The target is an MmcQ-like protein from Streptococcus: MKFTKRQLLDWLLDVTGAEEVYPFTREKSKYTPVIRHRRNQKMLALVTEKDGNLLLNLKLKPEQVENMLETKGVIPAYHMNKKHWLTVLVNETELTENELKNMVLESSQLTQG

The starting binder is a 63-residue minibinder: SEEEVKKELEEIAYELQDIFDEMMDRVNELRERGLISPEETRELHQAAYEFLGGVMRFLDAIQ

The site consists mostly of target loops: P23 to R26, R39 to M43 with the nearby strand residue R36, and Y78 to H84. Binder helix 1 meets the last of these loops through Y14, Q17 and D18, and the middle one through M24, D25 and N28. On helix 2, binder Y49 lies between target P23, R36 and the middle loop, while binder L52, M56, R57, L59 and D60 face target F24, R26 and H79.

All structures and binding outcomes here come from prediction, and none has been measured. Each design is made from the best one so far, the incumbent, and compared with it.

If Q17Y and Y49Q are introduced into the binder, binding is predicted to weaken sharply. In the incumbent, Q17 hydrogen bonds to the backbone of target H79 and N81 and rests on M80. Binder Y49 lies against target P23 and R36 and hydrogen bonds to the backbone of Q41 and M43. The design cannot be placed reliably on the target, so its new contacts are unknown. Disturbing an anchor on each helix at once may be more than the interface tolerates.

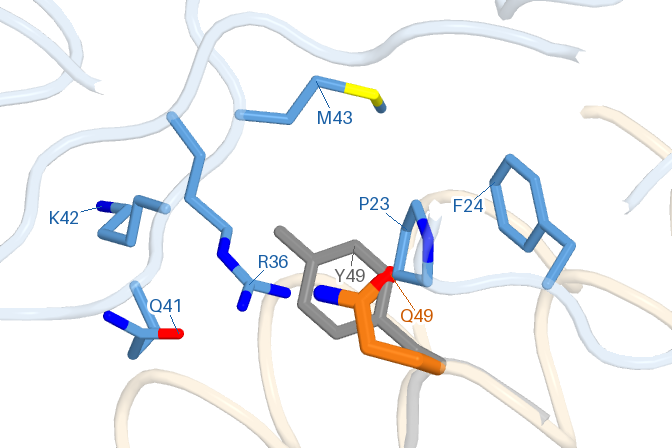
Y49Q laid onto the incumbent's pose, with the old side chain gray, the new one orange, and target residues including P23, R36, Q41 and M43 blue. The close-ups each come from a single predicted structure, whose polar contacts are dashed; some don't hold up in repeat predictions, and the text doesn't count them.

In silico, Y49H with D60L should lower affinity greatly. The histidine keeps the backbone hydrogen bond to target Q41 and touches M43, but loses the bond to M43 and the packing on P23 and R36. Near the end of helix 2, leucine replaces a hydrogen bond to target H79 with simple packing. The smaller ring at 49 probably cannot span its site, though either substitution could contribute.

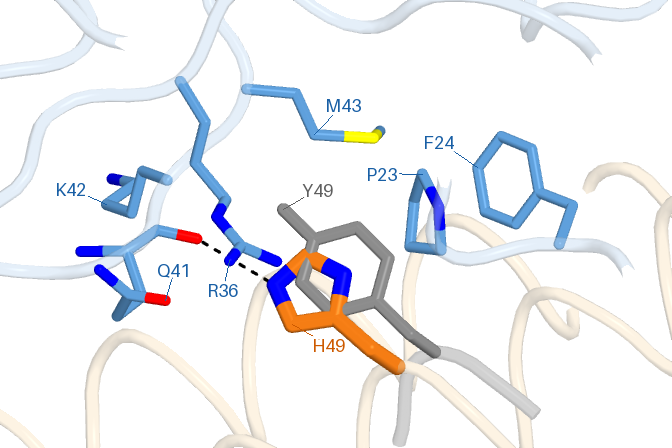
Y49H among target P23, R36, Q41 and M43.

For Y49R with E50R, predicted affinity is far lower than the incumbent's. Binder E50 has no lasting target contact to lose, whereas Y49 bridges two loops. No dependable bound arrangement emerges for this design. One plausible reading is that adjacent arginines are unwelcome on a surface already carrying target R26, R36 and K42, especially with the tyrosine ring gone.

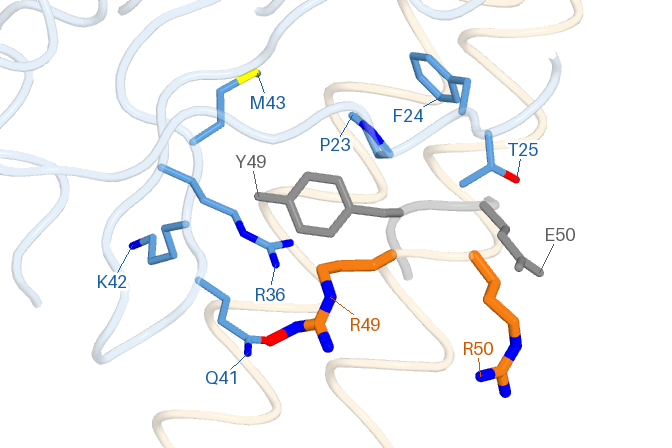
Y49R and E50R with target P23, F24, T25, R36 and Q41 to M43.

The verdict on D25T with Y49M is that it destabilizes the modelled complex. Methionine settles against target P23, F24 and M43, but has no hydroxyl to bond with the backbone of Q41 and M43. On helix 1, threonine reduces the salt bridge with target K42 to a hydrogen bond. Hydrophobic contact at 49 apparently does not cover these combined polar losses.

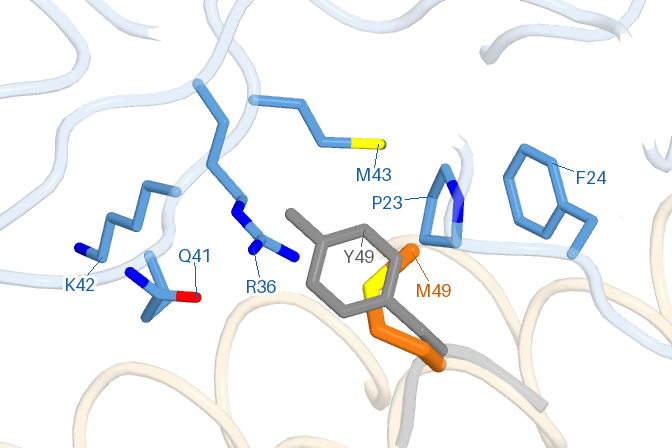
Y49M beside target P23, F24, R36 and M43.

With E32K and Y49S on the binder, predicted affinity decreases. Serine only grazes target P23 and is too short to reproduce the tyrosine's contacts. Position 32 on helix 1 is peripheral, brushing target R39 as glutamate and G113 as lysine, so the lost ring seems the likelier cause. A new salt bridge from binder D21 to target K59 does not rescue the design.

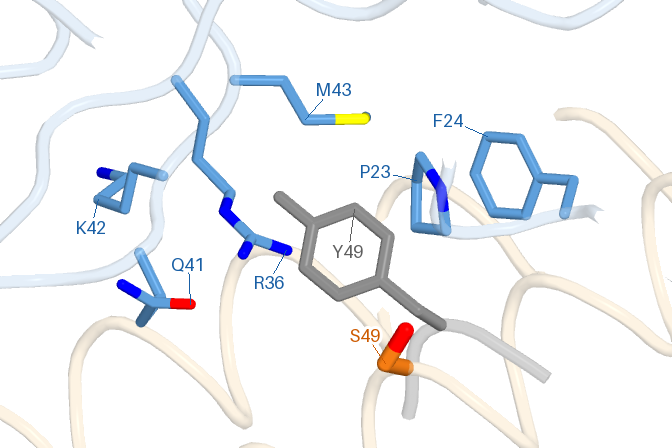
Y49S with target P23, R36, Q41 and M43 around it.

Y14L with M56T counts as a predicted loser for binding. Binder Y14 lies along target M80, N81 and K82 and hydrogen bonds to K82, while leucine reaches only M80. Binder M56 spans target F24 and H79, and the short, polar threonine holds on to neither. Both helices lose contact, so the cost cannot be assigned to one substitution.

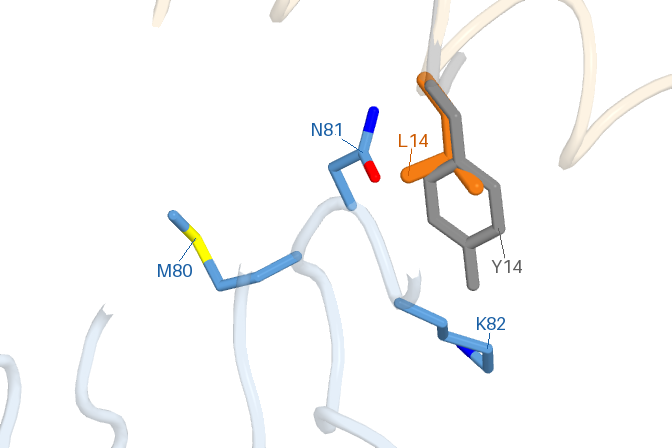
Y14L next to target M80, N81 and K82.

If Y49W and L52K are introduced, binding is expected to stay about the same. Tryptophan covers target P23, F24, R36 and M43 and retains the backbone hydrogen bond to Q41. The lysine leans on target F24 as the leucine did, presumably through its aliphatic stem. This suggests that a large aromatic side chain with a hydrogen bond donor can stand in for tyrosine. With no gain, neither substitution is kept.

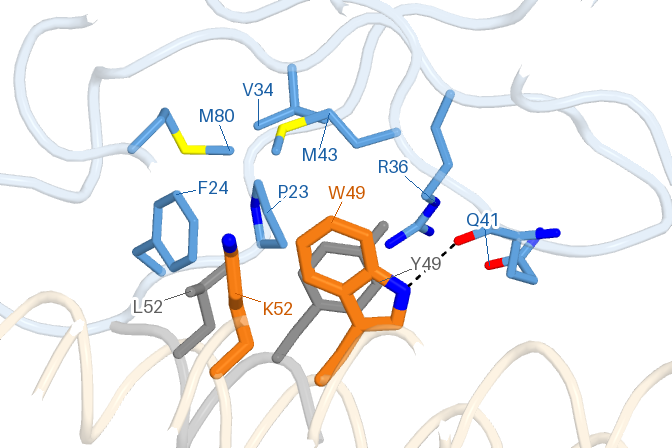
Y49W and L52K with target residues including P23, F24, R36, Q41 and M43.

In silico, Y14L with Y49D should lower affinity by a wide margin. The aspartate forms a salt bridge with target R36, but gives up the ring's packing and backbone hydrogen bonds. Leucine at 14 again touches only target M80. Even with another salt bridge, from binder E10 to target K82, charge pairing seems a poor replacement for filling the space around position 49.

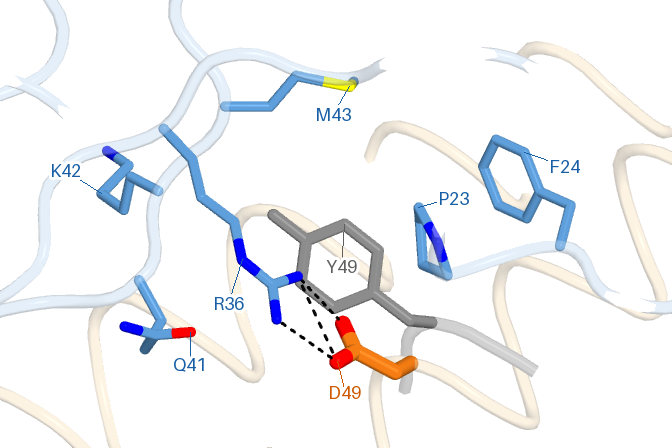
Y49D near target R36, P23, Q41 and M43.

For Y49T with D60Q, computed affinity is lower than the incumbent's. Threonine retains contact with target P23 alone, and the glutamine merely skims target H79, where the aspartate made a hydrogen bond. Binder H45, L52 and M56 pick up packing on target N40, M43 and M80 respectively, but this does not appear to offset the losses.

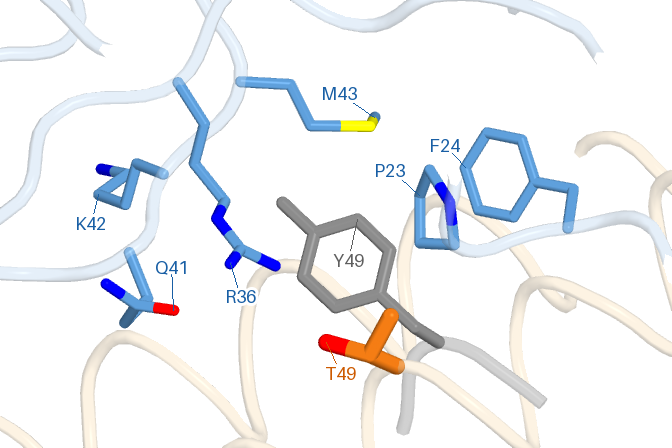
Y49T beside target P23, F24, R36 and M43.

The pair M24E and N28D is predicted to destabilize binding severely. On the incumbent's helix 1, M24 rests on target Q41, and N28 lies against target N40 and hydrogen bonds to its backbone. The glutamate instead contacts target K42 and bonds to the backbone of M43. The aspartate touches target N40 and K42 but loses the backbone bond, possibly because it lacks asparagine's amide donor. Elsewhere, binder Y14 gives up its packing on target M80 and its bond to K82, and binder Y49 comes away from target R36. The two acids may therefore shift how the whole binder sits, despite the positive charge nearby.

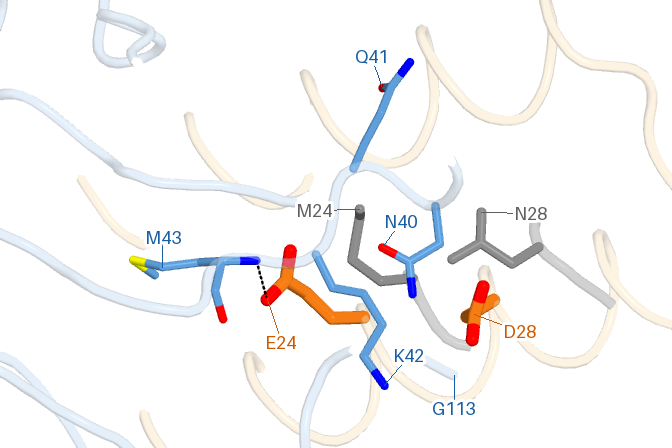
M24E and N28D with target N40, Q41, K42, M43 and G113.

With Y14I and Y49T on the binder, modelled affinity decreases relative to the incumbent. Isoleucine stays against target M80 and N81 but loses K82, and threonine again reaches only target P23. Farther along helix 2, binder M56 and D60 both let go of target H79. The shortened side chain at 49 is a likely contributor, since both designs containing Y49T fall behind.

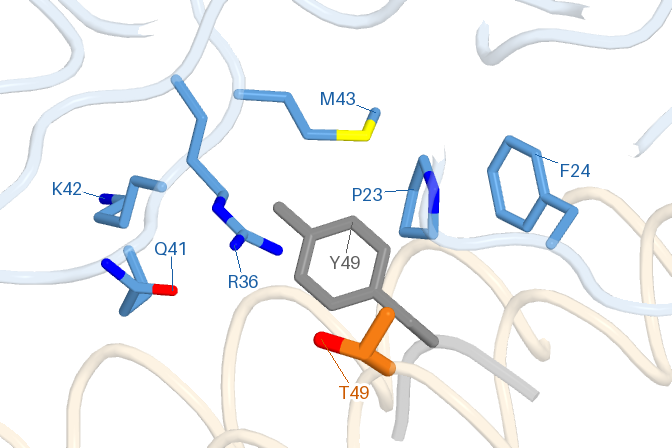
Y49T among target P23, F24, R36 and Q41 to M43.

Y14D with R57L counts as a predicted winner for binding. The aspartate gives up the tyrosine's contacts with target M80 and K82, but stays against N81 and gains a backbone hydrogen bond with it. Unlike leucine or isoleucine, it also brings a negative charge toward the loop bearing target K82 and K83. On helix 2, binder R57 holds a positive charge close to target R26, and leucine keeps the packing there without the likely repulsion. Binder Q17 and L52 add contacts with target N81 and M43 respectively, and binder E50 now hydrogen bonds to target T25. Either substitution could account for the gain, and both carry forward in the new incumbent.

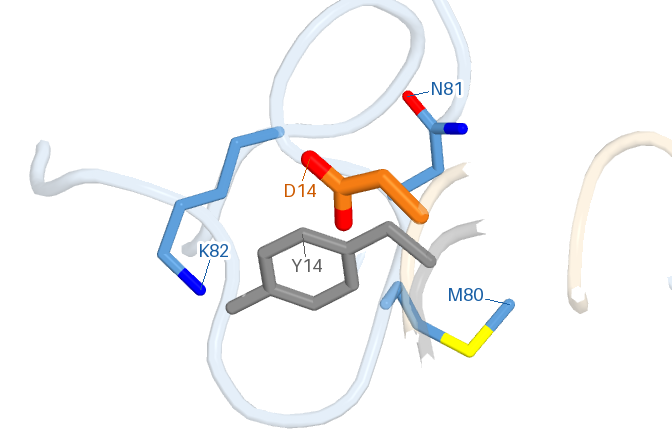
Y14D next to target M80, N81 and K82.

If D25N and E50S are introduced, binding is predicted to remain roughly unchanged. Asparagine trades the salt bridge with target K42 for a hydrogen bond. In this incumbent, E50 touches and hydrogen bonds to target T25 and forms a salt bridge with R26, and serine keeps none of that. The lost contacts alone would suggest a decline, so they do not explain the result. Perhaps these charge pairs gain little over interacting with water. The incumbent keeps D25 and E50.

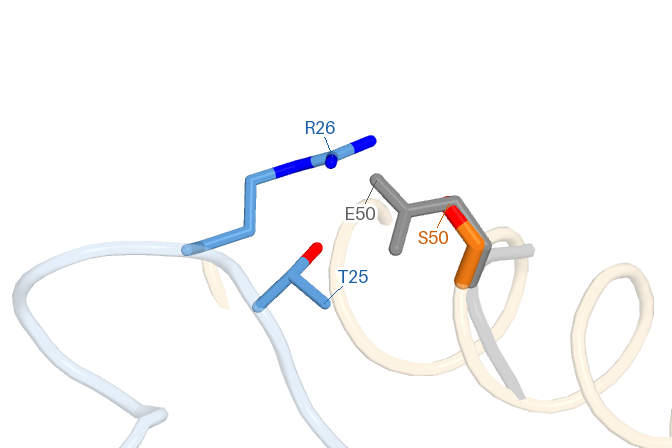
E50S beside target T25 and R26.

In silico, D14Y with G54A should lower affinity for the target. The restored tyrosine recovers its packing along target M80 to K82 and its hydrogen bond to K82, but the backbone bond with N81 disappears. Binder Q17 and L52 also lose their added packing on target N81 and M43. Position 54 on helix 2 only brushes target R26, whether glycine or alanine. This points to aspartate suiting position 14 better than tyrosine despite covering less of the target, although an effect of the alanine cannot be excluded.

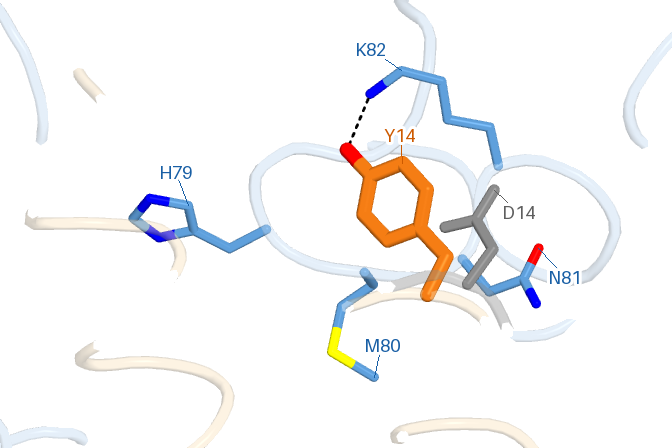
D14Y with target H79, M80, N81 and K82.

For D14A with D60L, expected affinity is lower than the incumbent's. Alanine hardly reaches target N81, and binder Q17 loses its packing on that residue too. The leucine lies against target K28 instead of hydrogen bonding to H79. Binder Q63 gains hydrogen bonds to target Y78 and H79, apparently without making up the difference. Each substitution removes an acid and a polar contact, so either may be responsible.

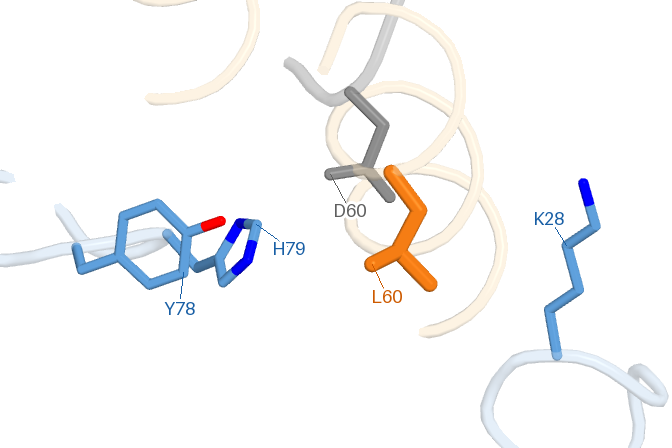
D60L near target K28, Y78 and H79.

The verdict on D18E with L57E is that it stabilizes the modelled complex. Glutamate at 57 keeps the packing on target R26 and adds a salt bridge with it. On helix 1, glutamate at 18 gives up the aspartate's hydrogen bond to target N81 and only skirts N81, K83 and H84. The new salt bridge is the more obvious explanation, since position 57 has gone from like charge to neutral to opposite charge, with a predicted gain at each step. Neither step isolates it, however. Both substitutions are kept.

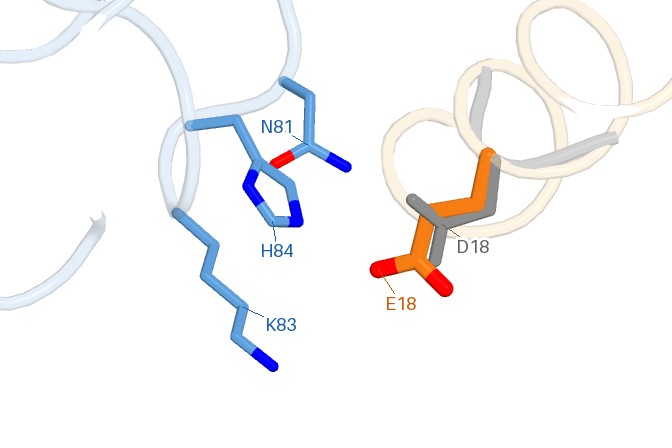
D18E with target N81, K83 and H84.

This last design is the best overall, differing from the start by Y14D, D18E and R57E. It is predicted to bind far better than the starting binder, and its interface is modelled with confidence. Its sequence is: SEEEVKKELEEIADELQEIFDEMMDRVNELRERGLISPEETRELHQAAYEFLGGVMEFLDAIQ

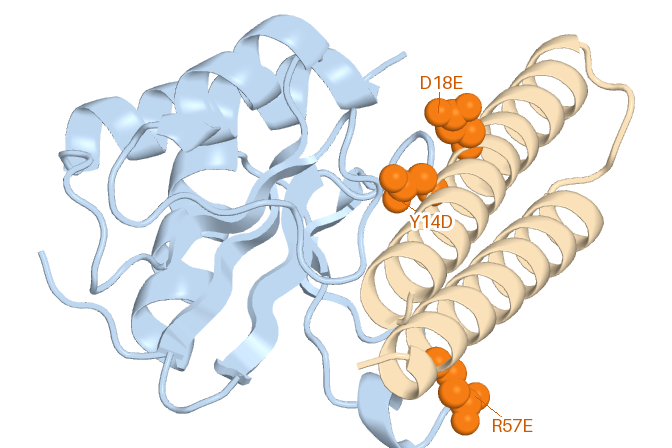
The whole final complex, with the target pale blue, the binder pale orange, and the side chains that differ from the start as orange spheres.

The predictions favor a binder with a large aromatic hydrogen bond donor at position 49, where tyrosine lies against target P23, F24 and R36 and bonds to the backbone of Q41 and M43. Tryptophan appears to be tolerated, while every other replacement falls behind, each alongside a second substitution. Farther along helix 2, binder L52, M56 and L59 supply hydrophobic packing across target F24, M43 and H79, although lysine seems able to serve at 52. On helix 1, the favored designs keep the amides Q17 and N28, which bond to the target's loop backbones, and the nonpolar M24 between them.

Around this core, the predictions favor acids at particular binder positions: aspartate at 14 by target N81 and K82, glutamate at 57 opposite target R26, and aspartate at 60 bonding to target H79. The charges at binder 25 and 50 seem to matter less. The predictions disfavor small or charged side chains at 49, a positive charge facing target R26, aliphatic replacements at 14, and probably a short polar residue at 56. They also argue against adding acids indiscriminately to match this basic surface, since the designs that place them at 24 and 28, or at 49, are among the weakest in predicted binding.